Side-chain replacements in a minibinder against a predicted Bacillota phosphoesterase

A tryptophan, set in a loop directly after a proline, was the most distinctive residue of the site examined on this target, a predicted phosphoesterase or phosphohydrolase from Bacillota. The binder was a 64-residue protein that met the target mainly through two helices. All structures and effects described here came from a structural model, and are plausible predictions that remain untested by experiment.

Target sequence: MNYYISDLHLFHENSIKFDERPFDSLDEMHETIKKRWNSKITNGDRVFILGDISYRGKNEDLIAYISTLKGQKILVKGNHDDVSDYRYHQLFAEICDYKEIHDSANGKSYNLVLSHYPIFSWKRMGKGFFLLYGHTHDSNEDAYYQSCLMKMVESDCQHVYKTEVRAINVGCMKPWMNYEPRTLTELLSYSQ

Starting binder sequence: SEAARRLRWILRKFARKFGAVGENAGSPSAPLDLENTMRQLRQHLTSYYKQYLTPEGRAAQARR

Predicted structure:
Amino acid sequence: MNYYISDLHLFHENSIKFDERPFDSLDEMHETIKKRWNSKITNGDRVFILGDISYRGKNEDLIAYISTLKGQKILVKGNHDDVSDYRYHQLFAEICDYKEIHDSANGKSYNLVLSHYPIFSWKRMGKGFFLLYGHTHDSNEDAYYQSCLMKMVESDCQHVYKTEVRAINVGCMKPWMNYEPRTLTELLSYSQ
Amino acid sequence: SEAARRLRWILRKFARKFGAVGENAGSPSAPLDLENTMRQLRQHLTSYYKQYLTPEGRAAQARR
């Protein structure tokens, strides 16, 4: 089973205040994320982390924490991900800047573009490829990005967009994420 | 309960966000800011409903 999440900002106390995360401390946040993650994910599952897993991470504590999270992890790099430590590399089955994958939800097949950053246009955007992204958290920037997409689709007088256009922010603080990894089925249902 | 705490959190968060929109009401961006804030609130409430108030969501919460 494929799961998606981004922008955990592990060991970054200011992220609690910045995102208004409903935790009183890093310890509470870390324990809550670990409990929710490990309650649904087994080591036979894949978890795509779309960047910013930490902020200027302290390598020992970060490595130890990530090691307690079940599943095969794939990192799509963000602007704060430091990948210089080889033990950090051993935590991930793959580290990349961009990825295209196939997935399914409710008996239907999907092609996904995975990027840390929201992008203006992506491969086959009007032909059924959905974007999953992070970076912008639950910010006004994210809201403006989504409104721009809506305007592009609404103004499609040349009928370029043949199918539904979707870009879904998988930042852990988004309401549909609620600080746990999500399947494509959950993302399509909860992010409406 | 977690459900009650989450809903109170949503309402407090959006009280602040709509207050900020109101403080900027003279700006040319105010109509778009209001529209975006209303959409964000709807997303939070929809996700809350799906996660806490449906049989499927309640079953998932119970498995935690």
């Amino acid at each position: 089973m494929n799961y998606y999440i981004s922008d955990l900002h592990l060991f970054h106390e200011n992220s609690i205040k910045f995102d208004e995360r409903p935790f009183d401390s890093l310890d509470e946040m870390h324990e809550t994320i670990k409990k929710r993650w490990n309650s649904k994910i087994t080591n036979g599952d894949r978890v795509f982390i779309l960047g910013d897993i930490s902020y200027r991470g302290k390598n020992e504590d970060l490595i130890a924490y990530i090691s307690t999270l079940k599943g095969q992890k794939i990192l799509v790099k963000g602007n704060h991900d430091d990948v210089s430590d080889y033990r950090y590399h051993q935590l991930f089955a793959e580290i990349c800047d961009y990825k295209e994958i196939h997935d399914s939800a409710n008996g239907k097949s999907y092609n996904l573009v995975l990027s840390h950053y929201p992008i203006f246009s992506w491969k086959r955007m009007g032909k059924g490829f959905f974007l999953l992204y992070g970076h912008t958290h639950d910010s006004n920037e994210d809201a403006y990005y989504q409104s721009c997409l809506m305007k592009m689709v609404e103004s499609d007088c040349q009928h370029v967009y043949k199918t539904e256009v979707r870009a879904i922010n998988v930042g852990c603080m988004k309401p549909w994420m609620n600080y746990e990894p999500r399947t494509l089925t959950e993302l399509l249902s909860y992010s409406q | 309960s977690e459900a009650a705490r989450r809903l109170r959190w949503i309402l407090r968060k959006f009280a602040r966000k709509f207050g900020a929109v109101g403080e900027n009401a003279g700006s040319p961006s105010a109509p778009l800011d209001l529209e975006n804030t209303m959409r964000q609130l709807r997303q939070h409430l929809t996700s809350y409903y799906k996660q806490y108030l449906t049989p499927e969501g309640r079953a998932a919460q119970a498995r935690r």

In the starting complex, the binder's second helix ran from a helical patch of the target, around Ala143 and Tyr144, to the target's Pro175, Trp176 and Tyr190. The first helix presented basic side chains to the target's Glu20. Each mutant was made from the best design so far, the incumbent, and compared with it.

Asp33Ala/Gln43Arg was flagged as probably binding more loosely than the incumbent. Alanine could not keep the hydrogen bond from Asp33 to the target's Tyr144. Arg43 lay against the target's Trp176, as the glutamine had, and added a hydrogen bond to the backbone of its Ser191. The effects of the two replacements could not be separated, and neither was kept.

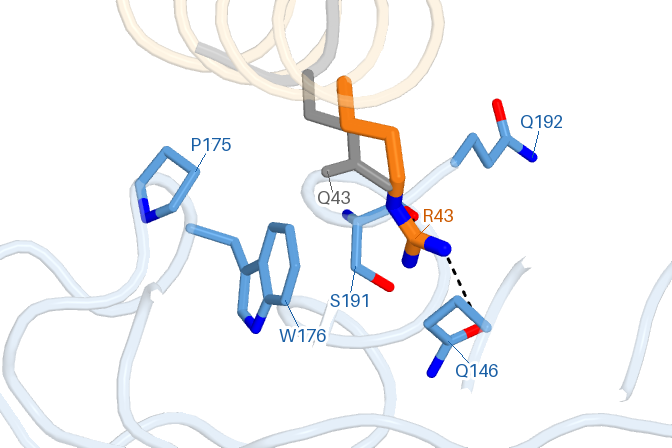
Gln43Arg near the target's Trp176 and Ser191, with the old side chain in gray, the new one in orange and target residues in blue. Only one of the repeated predictions is pictured each time, with dashes for its possible hydrogen bonds; the text counts only contacts that most of the models share.

The predicted affinity of the Asn36Gln/Gln51Met mutant was essentially maintained. Asn36 had rested on the target's Ala143 and Tyr144, whereas the longer glutamine only grazed the tyrosine. Met51 gave up hydrogen bonds to the target's Pro175 backbone and Asn178, and packed against its Trp176, Asn178 and Tyr190. A loss at one position may have masked a gain at the other. The starting design remained the incumbent.

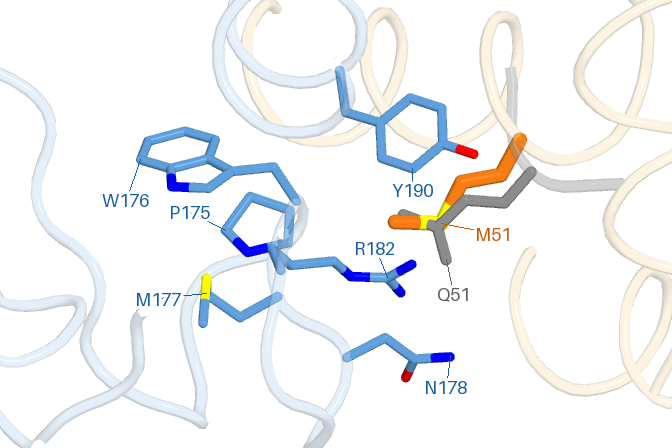
Gln51Met among the target's Pro175, Trp176, Asn178 and Tyr190.

The computed outcome of Glu2Lys/His44Phe/Tyr52Asn was a large loss of binding. The original residues had made, respectively, a salt bridge to the target's Arg36 and hydrogen bonds to its Asp138 and Asn178. Lysine reversed a charge, phenylalanine could not hydrogen-bond, and asparagine offered less reach. Any of these might have been responsible, since the mutant could not be placed reliably on the target. It was discarded.

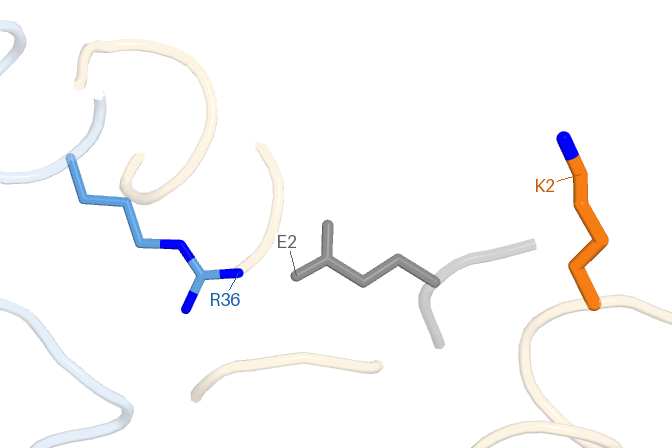
Glu2Lys beside the target's Arg36, with the mutant superimposed on the earlier design's pose.

With Asn36Leu alone, the design was likely a better binder than the incumbent. Leucine covered the same target residues as asparagine, Ala143 and Tyr144, and its hydrocarbon side chain presumably suited a methyl group and an aromatic ring better than an amide did. The binder's Gln40, Lys50 and Gln51 gained hydrogen bonds, while Asp33 lost its bond to the target's Tyr144, which was evidently dispensable here. This mutant became the incumbent.

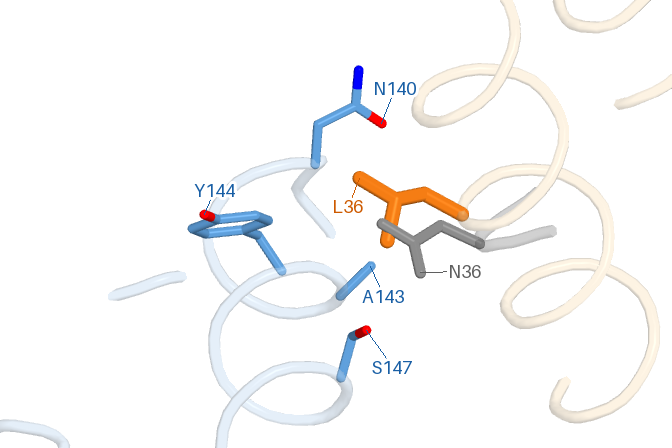
Asn36Leu against the target's Ala143 and Tyr144.

Leu32Ile was a predicted loss for binding. Leu32 had packed against the target's Tyr144, but its isomer made no lasting contact with the target. Isoleucine is equally nonpolar but branches closer to the backbone, so shape and reach probably mattered here. Leucine was retained.

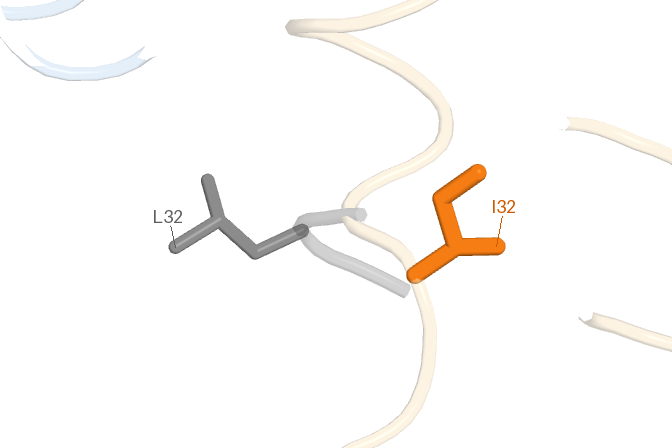
Leu32Ile, with the old binder superimposed on the new pose and no target residue near enough to draw.

Arg39Leu/Gln51Met emerged as probably tighter than the incumbent. Arg39 had lain against the target's Ser147, and leucine moved onto its Ala143, extending the nonpolar cover begun by Leu36. Met51 again traded hydrogen bonds for packing on the target's Trp176, Asn178 and Tyr190. The binder's Glu35 also gained a salt bridge to the target's Lys151, although Trp9 and Tyr52 each lost a hydrogen bond. Closer nonpolar packing was a plausible explanation, and both replacements were carried forward without either being credited alone.

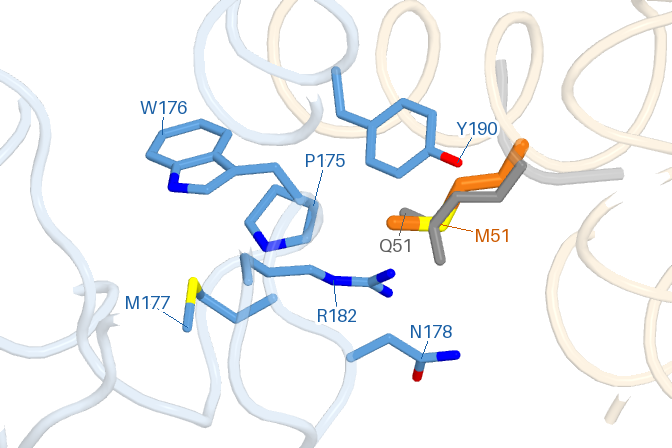
Gln51Met beside the target's Trp176, Asn178, Arg182 and Tyr190.

The modelled affinity of the Val21Ile/Ser47Ala mutant was about the same as the incumbent's. Neither residue at position 21 held a contact with the target. Ala47 kept the serine's packing on the target's Pro175 and Trp176 but lost hydrogen bonds to the backbone of its Trp176 and Tyr190, suggesting that a small side chain sufficed without the hydroxyl. The pair was not adopted.

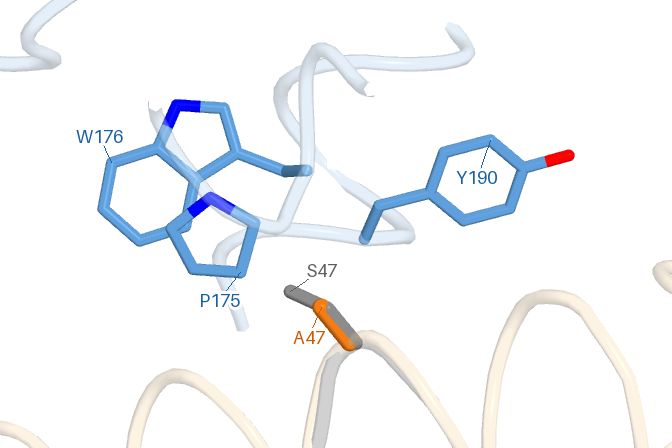
Ser47Ala beside the target's Pro175, Trp176 and Tyr190.

For Glu35Asp/Met51Tyr, the predicted outcome was a large loss in target engagement. Aspartate, one methylene shorter than glutamate, kept the charge but lost both the hydrogen bond to the target's Ser147 and the salt bridge to its Lys151. Tyr51 touched only the target's Tyr190, perhaps because a rigid ring could not settle against Trp176 as methionine had. The binder's Leu32 also left the target's Tyr144. Both replacements were rejected.

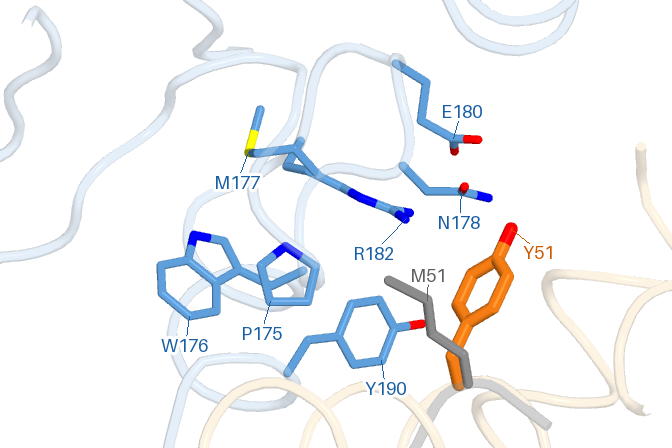
Met51Tyr near the target's Trp176, Asn178 and Tyr190.

Pro31Glu left the binder likely on par with the incumbent. Neither proline nor glutamate made a stable contact with the target, which was consistent with the new charge having little effect. Proline stayed.

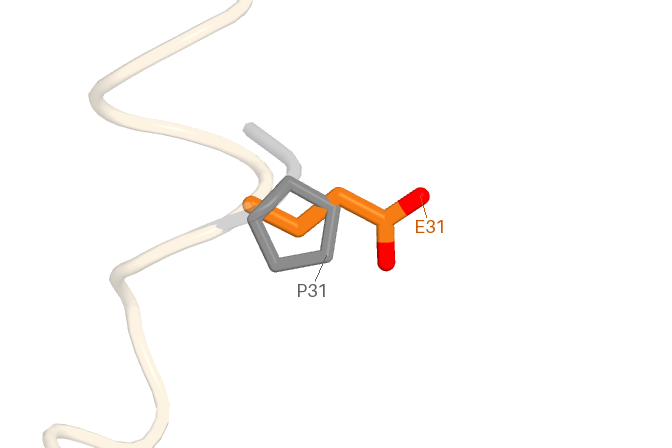
Pro31Glu, with no target residue close enough to be drawn.

Arg6Tyr/Leu36Phe was computed to be a large loss for binding. Arg6 had hydrogen-bonded to the target's Pro175 backbone and Asn178, which tyrosine merely brushed. Phe36 still packed on the target's Ala143 and Tyr144 and reached its Asn140, but the binder's Lys17, Leu32 and Glu35 all lost interactions in that region. The larger ring may have displaced these residues, though the loss of arginine could equally have been to blame. The incumbent stood.

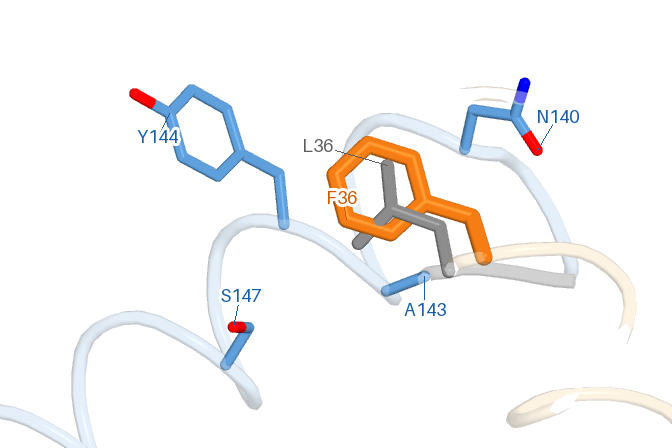
Leu36Phe against the target's Asn140, Ala143 and Tyr144.

Lys50Tyr/Arg64Tyr was judged probably indistinguishable from the incumbent in binding. Tyr50 extended the lysine's packing on the target's Tyr190 to its Ser189 and Gln192. Tyr64 removed a positive charge near the target's Arg36, but exchanged a salt bridge to its Glu180 for a hydrogen bond. The broader contact brought no evident net benefit, and neither tyrosine was kept.

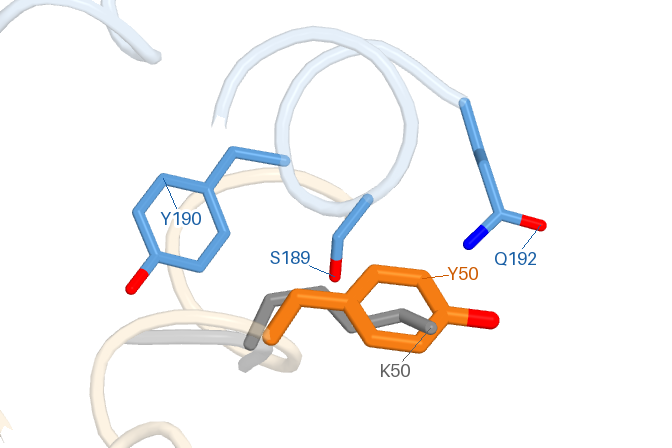
Lys50Tyr alongside the target's Ser189, Tyr190 and Gln192.

With Val21Ile on its own, predicted affinity was maintained. This first-helix position again made no persistent contact with the target, so the extra methylene apparently had nothing there to act on. Valine was retained.

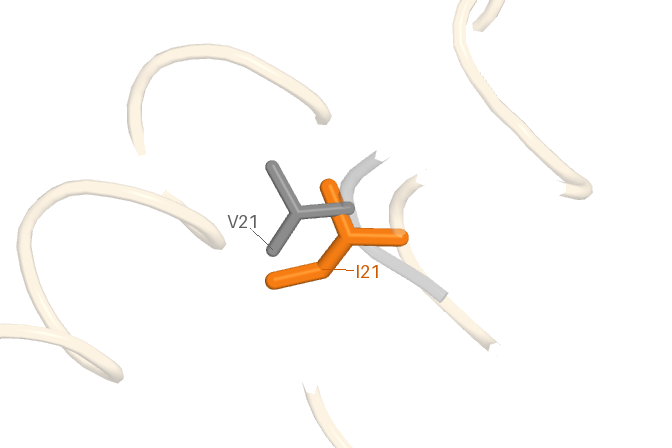
Val21Ile, with no target residue near enough to be shown.

The computed outcome of Ala15Gly/Ser47Ala/Tyr48Val was an improvement in binding. Ala47 again kept its packing on the target's Pro175 and Trp176 without the serine's hydrogen bonds, and positions 15 and 48 had no steady target contact before or after. The binder's Trp9 regained its hydrogen bond to the target's Glu20 backbone, while Arg6 lost one to the target's Asn178. These contacts did not explain the gain. Because Ser47Ala had earlier appeared neutral, the other replacements may have acted indirectly. All three entered the incumbent.

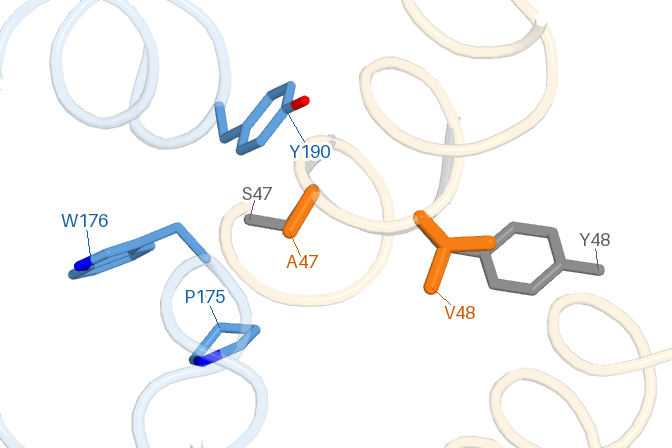
Ser47Ala and Tyr48Val, shown with the target's Pro175, Trp176 and Tyr190.

Leu32Met/Thr46Leu gave a binder likely equivalent to the incumbent. Methionine, long and unbranched, preserved the packing on the target's Tyr144 that isoleucine had lost. Leu46 rested on the target's Gln192, which threonine had scarcely reached, but this polar surface probably offered leucine little. Neither was adopted.

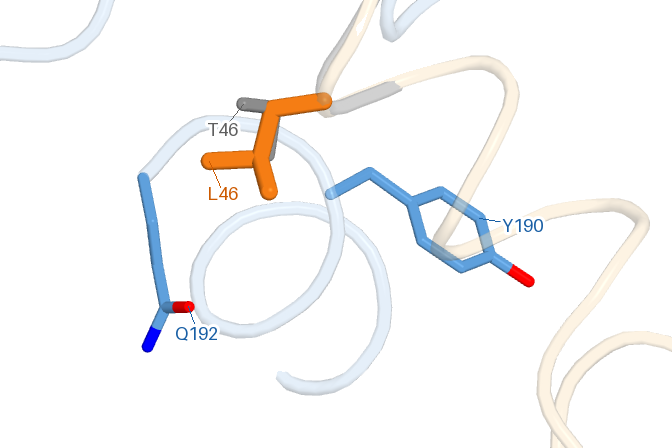
Thr46Leu near the target's Tyr190 and Gln192.

Glu2Leu/Lys13Phe/Glu35Asp was predicted to be a large loss for binding. Leu2 lost the glutamate's marginal contacts with the target's Arg36 and Asn178. Phe13 lay against the target's Glu20 but could not replace the lysine's salt bridge. Asp35 again failed to reach the target's Ser147 and Lys151, and the binder's Leu32 again left the target's Tyr144. Removing two salt bridges plausibly accounted for the result, and the mutant was discarded.

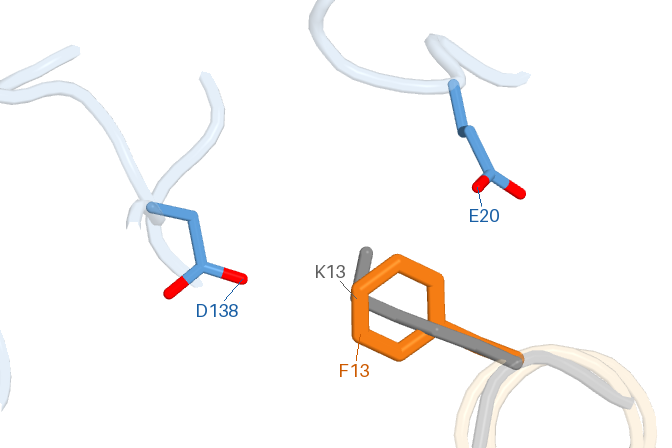
Lys13Phe near the target's Glu20 and Asp138.

The best design overall was therefore Ala15Gly/Asn36Leu/Arg39Leu/Ser47Ala/Tyr48Val/Gln51Met. Its interface was modelled with confidence, and it was predicted to bind far better than the starting design.

Final binder sequence: SEAARRLRWILRKFGRKFGAVGENAGSPSAPLDLELTMLQLRQHLTAVYKMYLTPEGRAAQARR

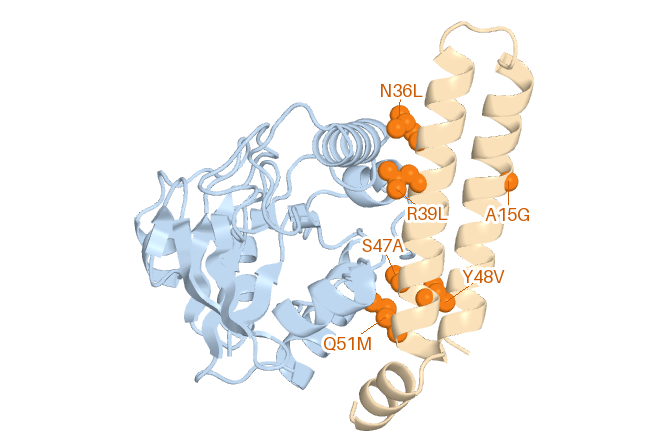
The final complex, with the target in pale blue, the binder in pale orange and side chains that differ from the start as orange spheres.

Taken together, the predictions favored nonpolar side chains of moderate size over two patches of the target. Its Ala143 and Tyr144 were covered by leucines at binder positions 32, 36 and 39, with methionine tolerated at 32; only Leu36 was shown to help on its own. The target's Pro175, Trp176 and Tyr190 accommodated a small residue at 47 and a flexible methionine at 51, with Gln43 and Lys50 packed alongside.

Around these patches, the favored design kept polar side chains matched to the target: Lys13 and Arg16 for its Glu20, Glu35 for its Ser147 and Lys151, His44 for its Asp138, Lys17 and Gln40 for its Asn140, and Arg6 for its Pro175 backbone. The predictions argued against isoleucine at 32 and, less directly because several replacements came together, against shortening Glu35 or placing tyrosine or phenylalanine at binder positions 6, 13, 36, 44 or 51.